# Side-chain swaps in a nanobody designed against a DUF309 protein

The target was a DUF309 domain-containing protein from Chloroflexineae.

Target sequence: MGSSDHQCSEAADALVCGIHLFNQGEFWHAHEQWEICWRAAQGMDADFYQALIQSAAALVKWRQGNLRGLRLNWAKAQRRLSRLPSFYRGIDLARLQTAMTALVNDPELASAPVLDLPPAQ

Starting nanobody, numbered sequentially: QVQLVESGGALVQPGGSLRLSCAASGFIPNVLAMSWYRQAPGKEREWVAAILVRRNEISYEDSVKGRFTISRDDARNTVYLQMNSLKPEDTAVYYCARNTLDEDGDPEYWGQGTQVTVSS

Backbone model:
């Protein structure tokens, strides 16, 4: 597993880097970026990054054709999302939940979710 | 019971190429994914590549990207793995597999495996 070509260079940008990788279908590398964020996070931030990490993990399993892995990892993400507001750190989490739910219900035809970039800060 | 049969495994020098084939003996309904796995000596079986059938979306494990190509021939009910620029660490038994919508978890259908050995 080599990730050096897909890693962003700065920890402060790891949320945004993960979003770019996620939107490109590089779910494993996106989750690696968000783990950088998670290691420094507490409280709601920790739940937020864990939800993103588990959503990416679910999509890794989906791309492998592993529907059980998709469902189990998505369930973990949903439990984290239930503790968060629908919009957090510039990310529309309700939209993510809607897209992932559609994918779990129609894994053959649904598209992978896309995350909006947060406003520059 | 439908069977998957791999062929094409061989001993090859580093830098060489091989093409693996996986033929299904009959129709498998509701196939979600067609995939290749490999198992090196002393290691757990690992995923290598897959095609999500309906959208024809292809994905690869990082260490094989750019070197391996998965493809399918629906008329022959066959999936291929073209392996280029082979390295000693690619040495493994290669398995083809199918996931279906009717069963979740690990692939429901597996081949018997074909040995690929890359050595100088």
């Amino acid at each position: 597993m080599g990730s050096s070509d897909h890693q962003c260079s700065e920890a402060a940008d790891a949320l945004v880097c993960g979003i770019h990788l996620f939107n490109q279908g590089e779910f494993w590398h996106a989750h690696e970026q968000w783990e950088i964020c998670w290691r420094a996070a507490q409280g709601m931030d920790a739940d937020f990054y864990q939800a993103l990490i588990q959503s990416a993990a679910a999509l890794v399993k989906w791309r492998q054709g592993n529907l059980r892995g998709l469902r189990l990892n998505w369930a973990k993400a949903q439990r984290r999302l239930s503790r968060l507001p629908s919009f957090y750190r510039g990310i529309d989490l309700a939209r993510l939940q809607t897209a992932m739910t559609a994918l779990v219900n129609d894994p053959e035809l649904a598209s992978a979710p896309v995350l909006d970039l947060p406003p520059a800060q | 019971q439908v069977q998957l049969v791999e062929s094409g495994g061989a001993l090859v020098q580093p830098g060489g190429s091989l093409r693996l084939s996986c033929a299904a003996s009959g129709f498998i309904p509701n196939v979600l994914a067609m995939s290749w796995y490999r198992q090196a000596p002393g290691k757990e079986r690992e995923w290598v590549a897959a095609i999500l059938v309906r959208r024809n979306e292809i994905s690869y494990e990082d260490s094989v990207k750019g070197r391996f190509t998965i493809s399918r021939d629906d008329a022959r009910n066959t999936v291929y793995l073209q392996m280029n620029s082979l390295k000693p660490e690619d040495t493994a038994v290669y398995y083809c597999a199918r996931n279906t919508l009717d069963e979740d978890g690990d692939p429901e259908y597996w081949g018997q495996g074909t040995q690929v050995t890359v050595s100088s």

All structures and binding effects were model predictions, and experiments might show otherwise.

## 1. p.Leu52Ile

Binder Leu52, in CDR2, became isoleucine. Its contacts were unknown because the starting design could not be placed reliably on the target. The variant was predicted to bind less tightly than this parent. Its placement was also uncertain, leaving the decline unexplained.

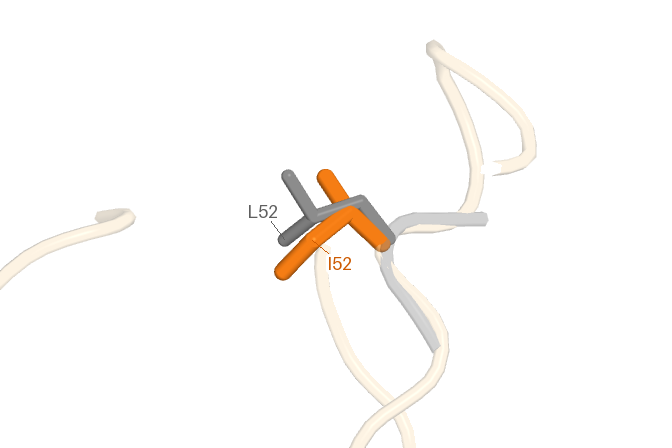
The p.Leu52Ile site with the parent laid onto the variant's pose (old side chain gray, new orange), with no target residue, otherwise blue, near enough to draw. In every panel, a dashed line is a polar contact in that particular model; only those that persist from model to model count as bonds in the text.

## 2. p.Arg55Ala

Binder Arg55, in CDR2 and likewise without assignable contacts, became alanine. In a word, the prediction was worse. No dependable pose emerged to explain why, and the starting design remained the parent.

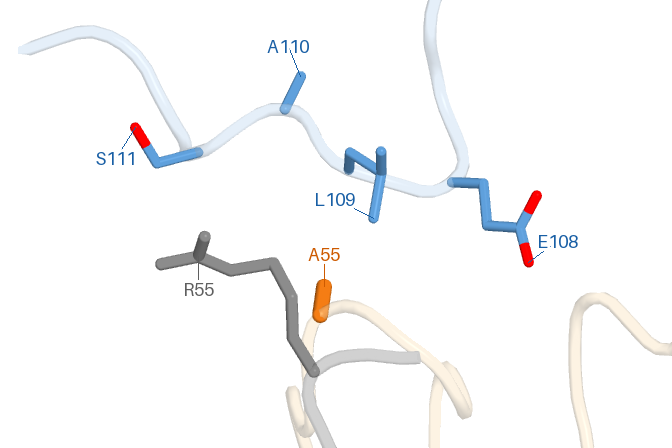
The p.Arg55Ala swap beside target Glu108, Leu109, Ala110 and Ser111.

## 3. p.Met34Ser and p.Glu103Ser

Binder Met34 (CDR1) and Glu103 (CDR3), neither with known partners, both became serine. Predicted binding improved, and this variant became the parent. The complex now had a defined pose, but neither serine touched the target consistently. The benefit may have been indirect and could not be assigned to either swap.

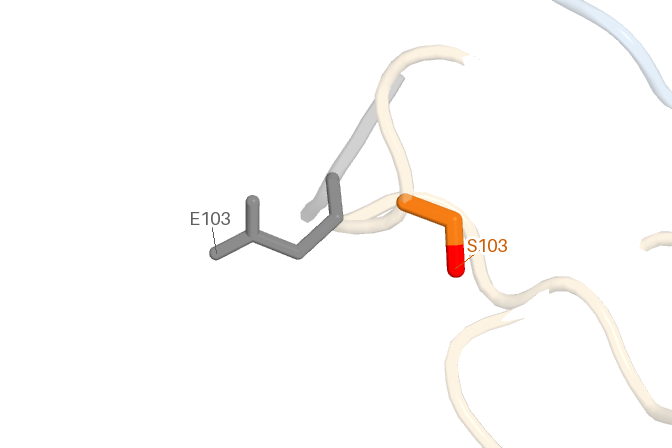
The p.Glu103Ser site, with no target residue near enough to draw.

## 4. p.Leu52Arg and p.Arg54Tyr

Binder Leu52, which rested against target Trp62 and Arg63, became arginine. Binder Arg54, which touched target Leu109 and formed a salt bridge with Glu108, became tyrosine. The variant was expected to bind far less tightly and was dropped. Its pose became uncertain, perhaps because nonpolar packing and a charge pair were disturbed together.

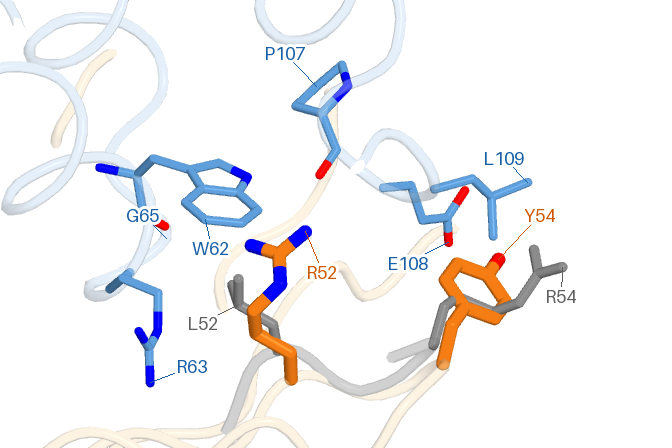
The p.Leu52Arg and p.Arg54Tyr swaps laid onto the parent's pose, near target Trp62, Arg63, Glu108 and Leu109.

## 5. p.Asn99Asp

Binder Asn99, in CDR3, hydrogen-bonded to the backbone of target Gly65 and was swapped for aspartate. In short, the prediction was far worse, so asparagine stayed. No reliable pose remained, possibly because a negative charge was costly to bury against this loop.

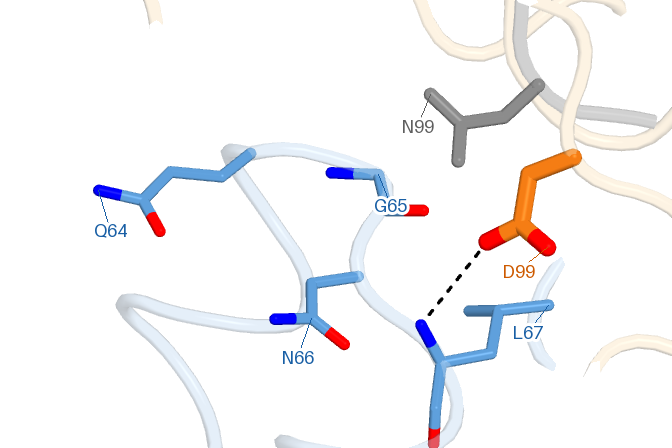
The p.Asn99Asp swap beside target Gln64, Gly65, Asn66 and Leu67.

## 6. p.Ala50Ser and p.Ser103Arg

Binder Ala50 (CDR2), which touched target Gln64, became serine, while binder Ser103, which had no lasting contact, became arginine. Modelled binding remained comparable, and the parent was kept. Ser50 still met target Gln64 and added a hydrogen bond to the Arg63 backbone, whereas Arg103 found no stable partner. The new bond may only have repaid the cost of removing water from the hydroxyl.

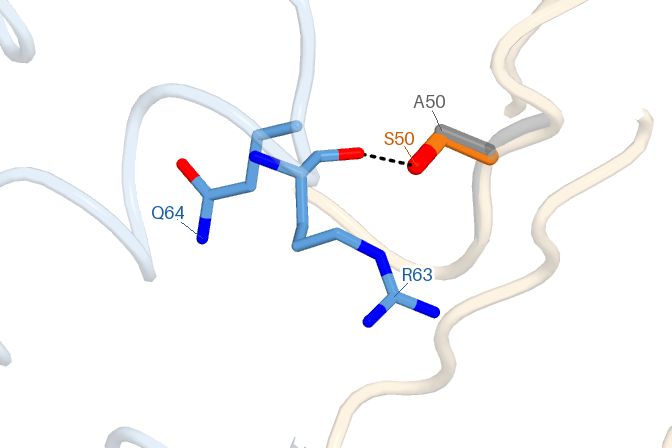
The p.Ala50Ser swap beside target Arg63 and Gln64.

## 7. p.Asn99Thr

Threonine replaced binder Asn99, the hydrogen-bond partner of target Gly65. The variant was predicted to bind much less tightly and was set aside. It could not be placed with confidence. Threonine may have offered neither the reach of the amide nor enough nonpolar surface to compensate.

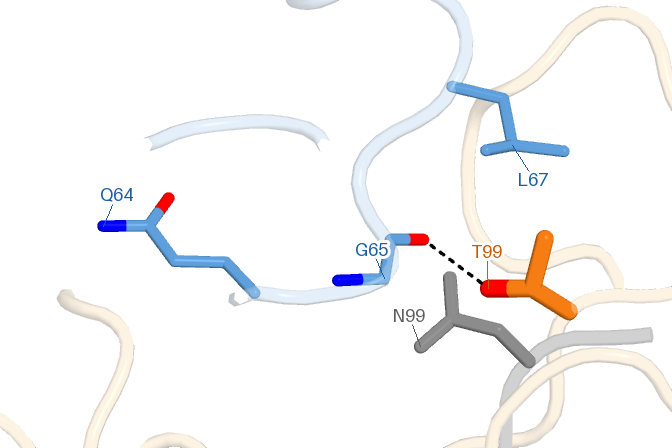
The p.Asn99Thr swap beside target Gln64, Gly65 and Leu67.

## 8. p.Ala33Asp

Binder Ala33, in CDR1, grazed target Gln64 and Gly65 and was swapped for aspartate. Put briefly, the computed outcome was much worse, and alanine stayed. The pose was unresolved, but a larger, charged group plausibly fitted poorly so near the target backbone.

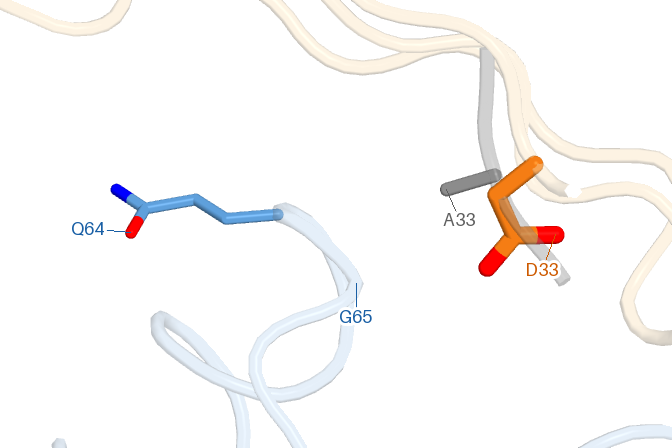
The p.Ala33Asp variant laid onto the parent's pose, beside target Gln64 and Gly65.

## 9. p.Leu32Phe

Binder Leu32, in CDR1, lay against target Gly65, Leu67 and Glu108 and became phenylalanine. Predicted binding improved, making this variant the parent.

The ring kept those contacts and reached target Pro107, probably filling the space between two target loops more fully. Binder Ala33 settled against target Gly65, while binder Arg55 gained target Trp62 and moved a hydrogen bond from the Leu109 backbone to that of Ala110. Hydrogen bonds from binder Ile58 to target Arg63 and from binder Asn99 to target Gly65 were lost.

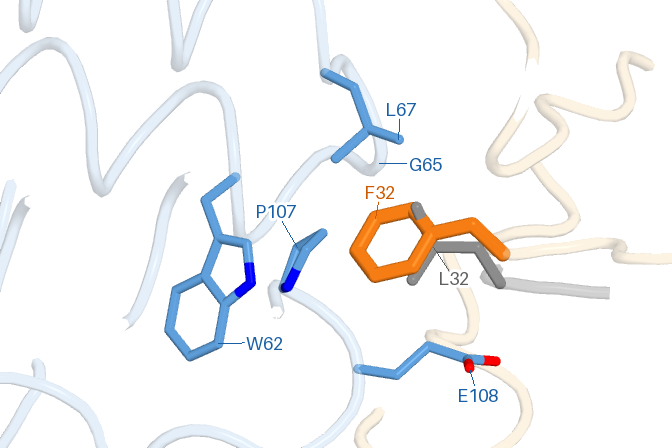
The p.Leu32Phe swap among target Trp62, Gly65, Leu67, Pro107 and Glu108.

## 10. p.Arg55Gly

Glycine replaced binder Arg55, which contacted target Trp62, Glu108 and the Ala110 backbone. The variant was expected to bind less tightly and was not kept. Gly55 made no lasting contact, and the salt bridge from binder Arg54 to target Glu108 disappeared. New hydrogen bonds from binder Ser59 and Asn99 to the target backbone apparently could not make up for the long side chain.

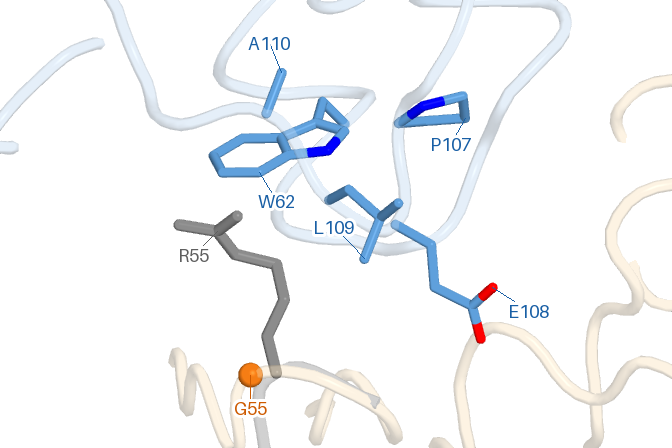
The p.Arg55Gly swap near target Trp62, Glu108, Leu109 and Ala110.

## 11. p.Phe32Ala

Binder Phe32, which bridged target Gly65, Leu67, Pro107 and Glu108, became alanine. Modelled binding deteriorated sharply, and the parent stood. The variant had no trustworthy pose, probably because a methyl group could not span the two loops.

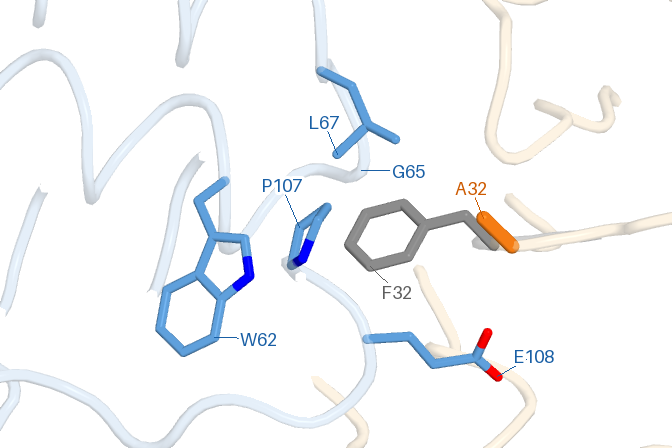
The p.Phe32Ala swap among target Gly65, Leu67, Pro107 and Glu108.

## 12. p.Phe32Tyr

Tyrosine replaced binder Phe32, which sat between the target's Gly65 and Pro107 loops. In short, the prediction was far worse, so phenylalanine stayed. Placement became unreliable, suggesting that the added hydroxyl lacked room or a polar partner.

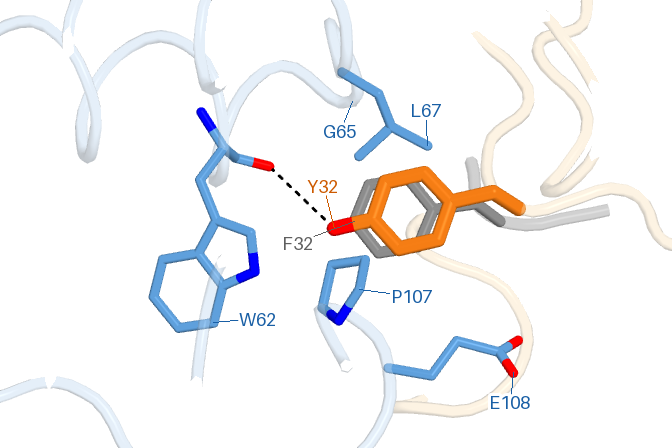
The p.Phe32Tyr swap among target Gly65, Leu67, Pro107 and Glu108.

## 13. p.Asn99Ile

Binder Asn99, which by now only brushed target Gly65 and Leu67, became isoleucine. The variant was predicted to bind more tightly and became the parent.

Ile99 packed against target Leu67, binder Leu101 gained target Leu67 and Pro107, and binder Asp106 formed a salt bridge with target Arg71. Binder Ser59 lost its hydrogen bond to target Arg63. With the asparagine's own hydrogen bond already gone, isoleucine probably sacrificed little while completing a hydrophobic cluster around Leu67.

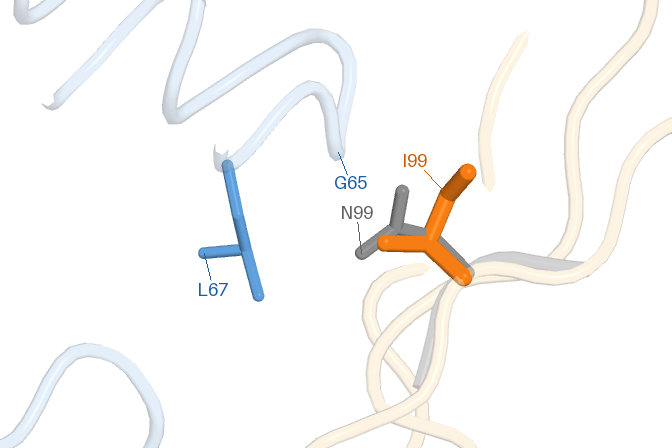
The p.Asn99Ile swap beside target Gly65 and Leu67.

## 14. p.Phe32Asn and p.Ala33Asn

Binder Phe32 and Ala33 both became asparagine. Both had touched target Gly65, and the ring also met Leu67, Pro107 and Glu108. Put briefly, the computed outcome was much worse, and neither swap was kept. No clear pose survived. Polar amides likely suited this patch poorly, although their separate effects were unknown.

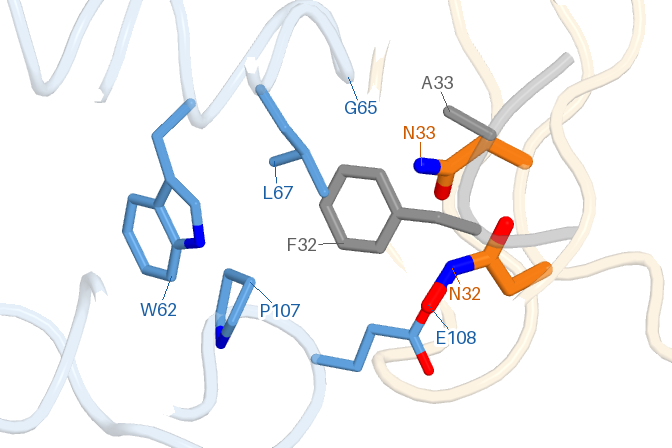
The p.Phe32Asn and p.Ala33Asn swaps near target Gly65, Leu67, Pro107 and Glu108.

## 15. p.Asp104Arg

Binder Asp104, a CDR3 residue with no persistent target contact, became arginine. Predicted binding improved, and the swap was carried forward. Arg104 had no persistent partner either, and the only gain was binder Ser59 packing against target Arg63. The contacts did not readily explain the result, which may have reflected overall charge or loop shape.

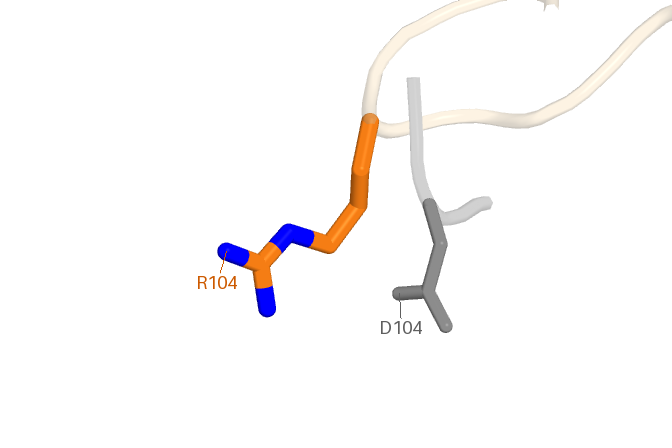
The p.Asp104Arg site with the parent laid onto the variant's pose and no target residue near enough to draw.

## 16. p.Phe32Trp

Tryptophan replaced binder Phe32, still seated against target Gly65, Leu67, Pro107 and Glu108. The variant was expected to bind far less tightly and was dropped. Trp32 kept those partners and added target Trp62 and a hydrogen bond to the Gly65 backbone, while binder Arg54 lost target Leu109. These contacts did not account for so large a decline, though the bulkier ring may have strained the fit.

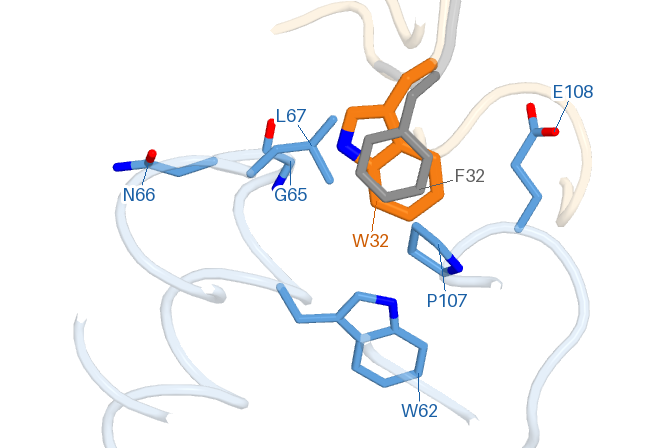
The p.Phe32Trp swap among target Trp62, Gly65, Leu67, Pro107 and Glu108.

## 17. p.Leu52Arg

Binder Leu52, which leaned on target Arg63, became arginine. In a word, the prediction was worse, and leucine stayed. Arg52 touched target Trp62 and hydrogen-bonded to its backbone, but lay near the positive charge of Arg63. Binder Arg55 also lost its packing against target Trp62 and Glu108. Repulsion and a disturbed neighbour probably outweighed the new contacts.

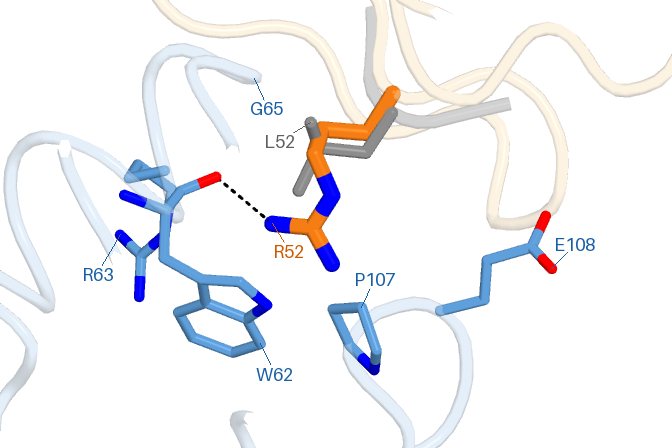
The p.Leu52Arg swap near target Trp62, Arg63 and Glu108.

## The resulting design and what the predictions favored

The best design carried p.Leu32Phe, p.Met34Ser, p.Asn99Ile, p.Glu103Ser and p.Asp104Arg. It had a confidently modelled interface and was predicted to bind far better than the starting nanobody.

Final sequence: QVQLVESGGALVQPGGSLRLSCAASGFIPNVFASSWYRQAPGKEREWVAAILVRRNEISYEDSVKGRFTISRDDARNTVYLQMNSLKPEDTAVYYCARITLDSRGDPEYWGQGTQVTVSS

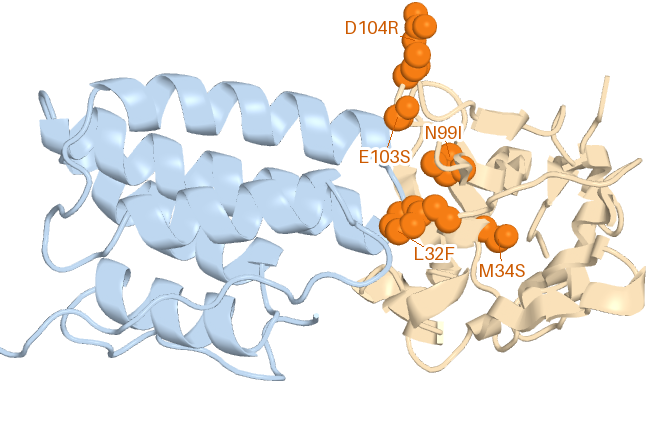
The whole final complex, with the target pale blue, the binder pale orange and side chains that differ from the start as orange spheres.

The predictions favored a hydrophobic centre, with binder Phe32, Ile99 and Leu101 covering the patch formed by target Gly65, Leu67 and Pro107, and a small Ala33 alongside. In CDR2, they favored leucine at 52 against target Arg63 and arginine at 55 reaching target Trp62 and the Glu108 and Ala110 backbone. Binder Asp106 and Glu108 paired with target Arg71 and Arg68, respectively, but were never varied. Outside the direct contacts, arginine was preferred to aspartate at binder position 104, and serines at 34 and 103 helped as a pair.

On the binder, the predictions argued against shrinking, enlarging or hydroxylating Phe32, placing aspartate at 33, using aspartate or threonine at 99, putting isoleucine or arginine at 52, and truncating Arg55. Overall, they favored closely fitted nonpolar side chains at the centre over additional hydrogen bonds.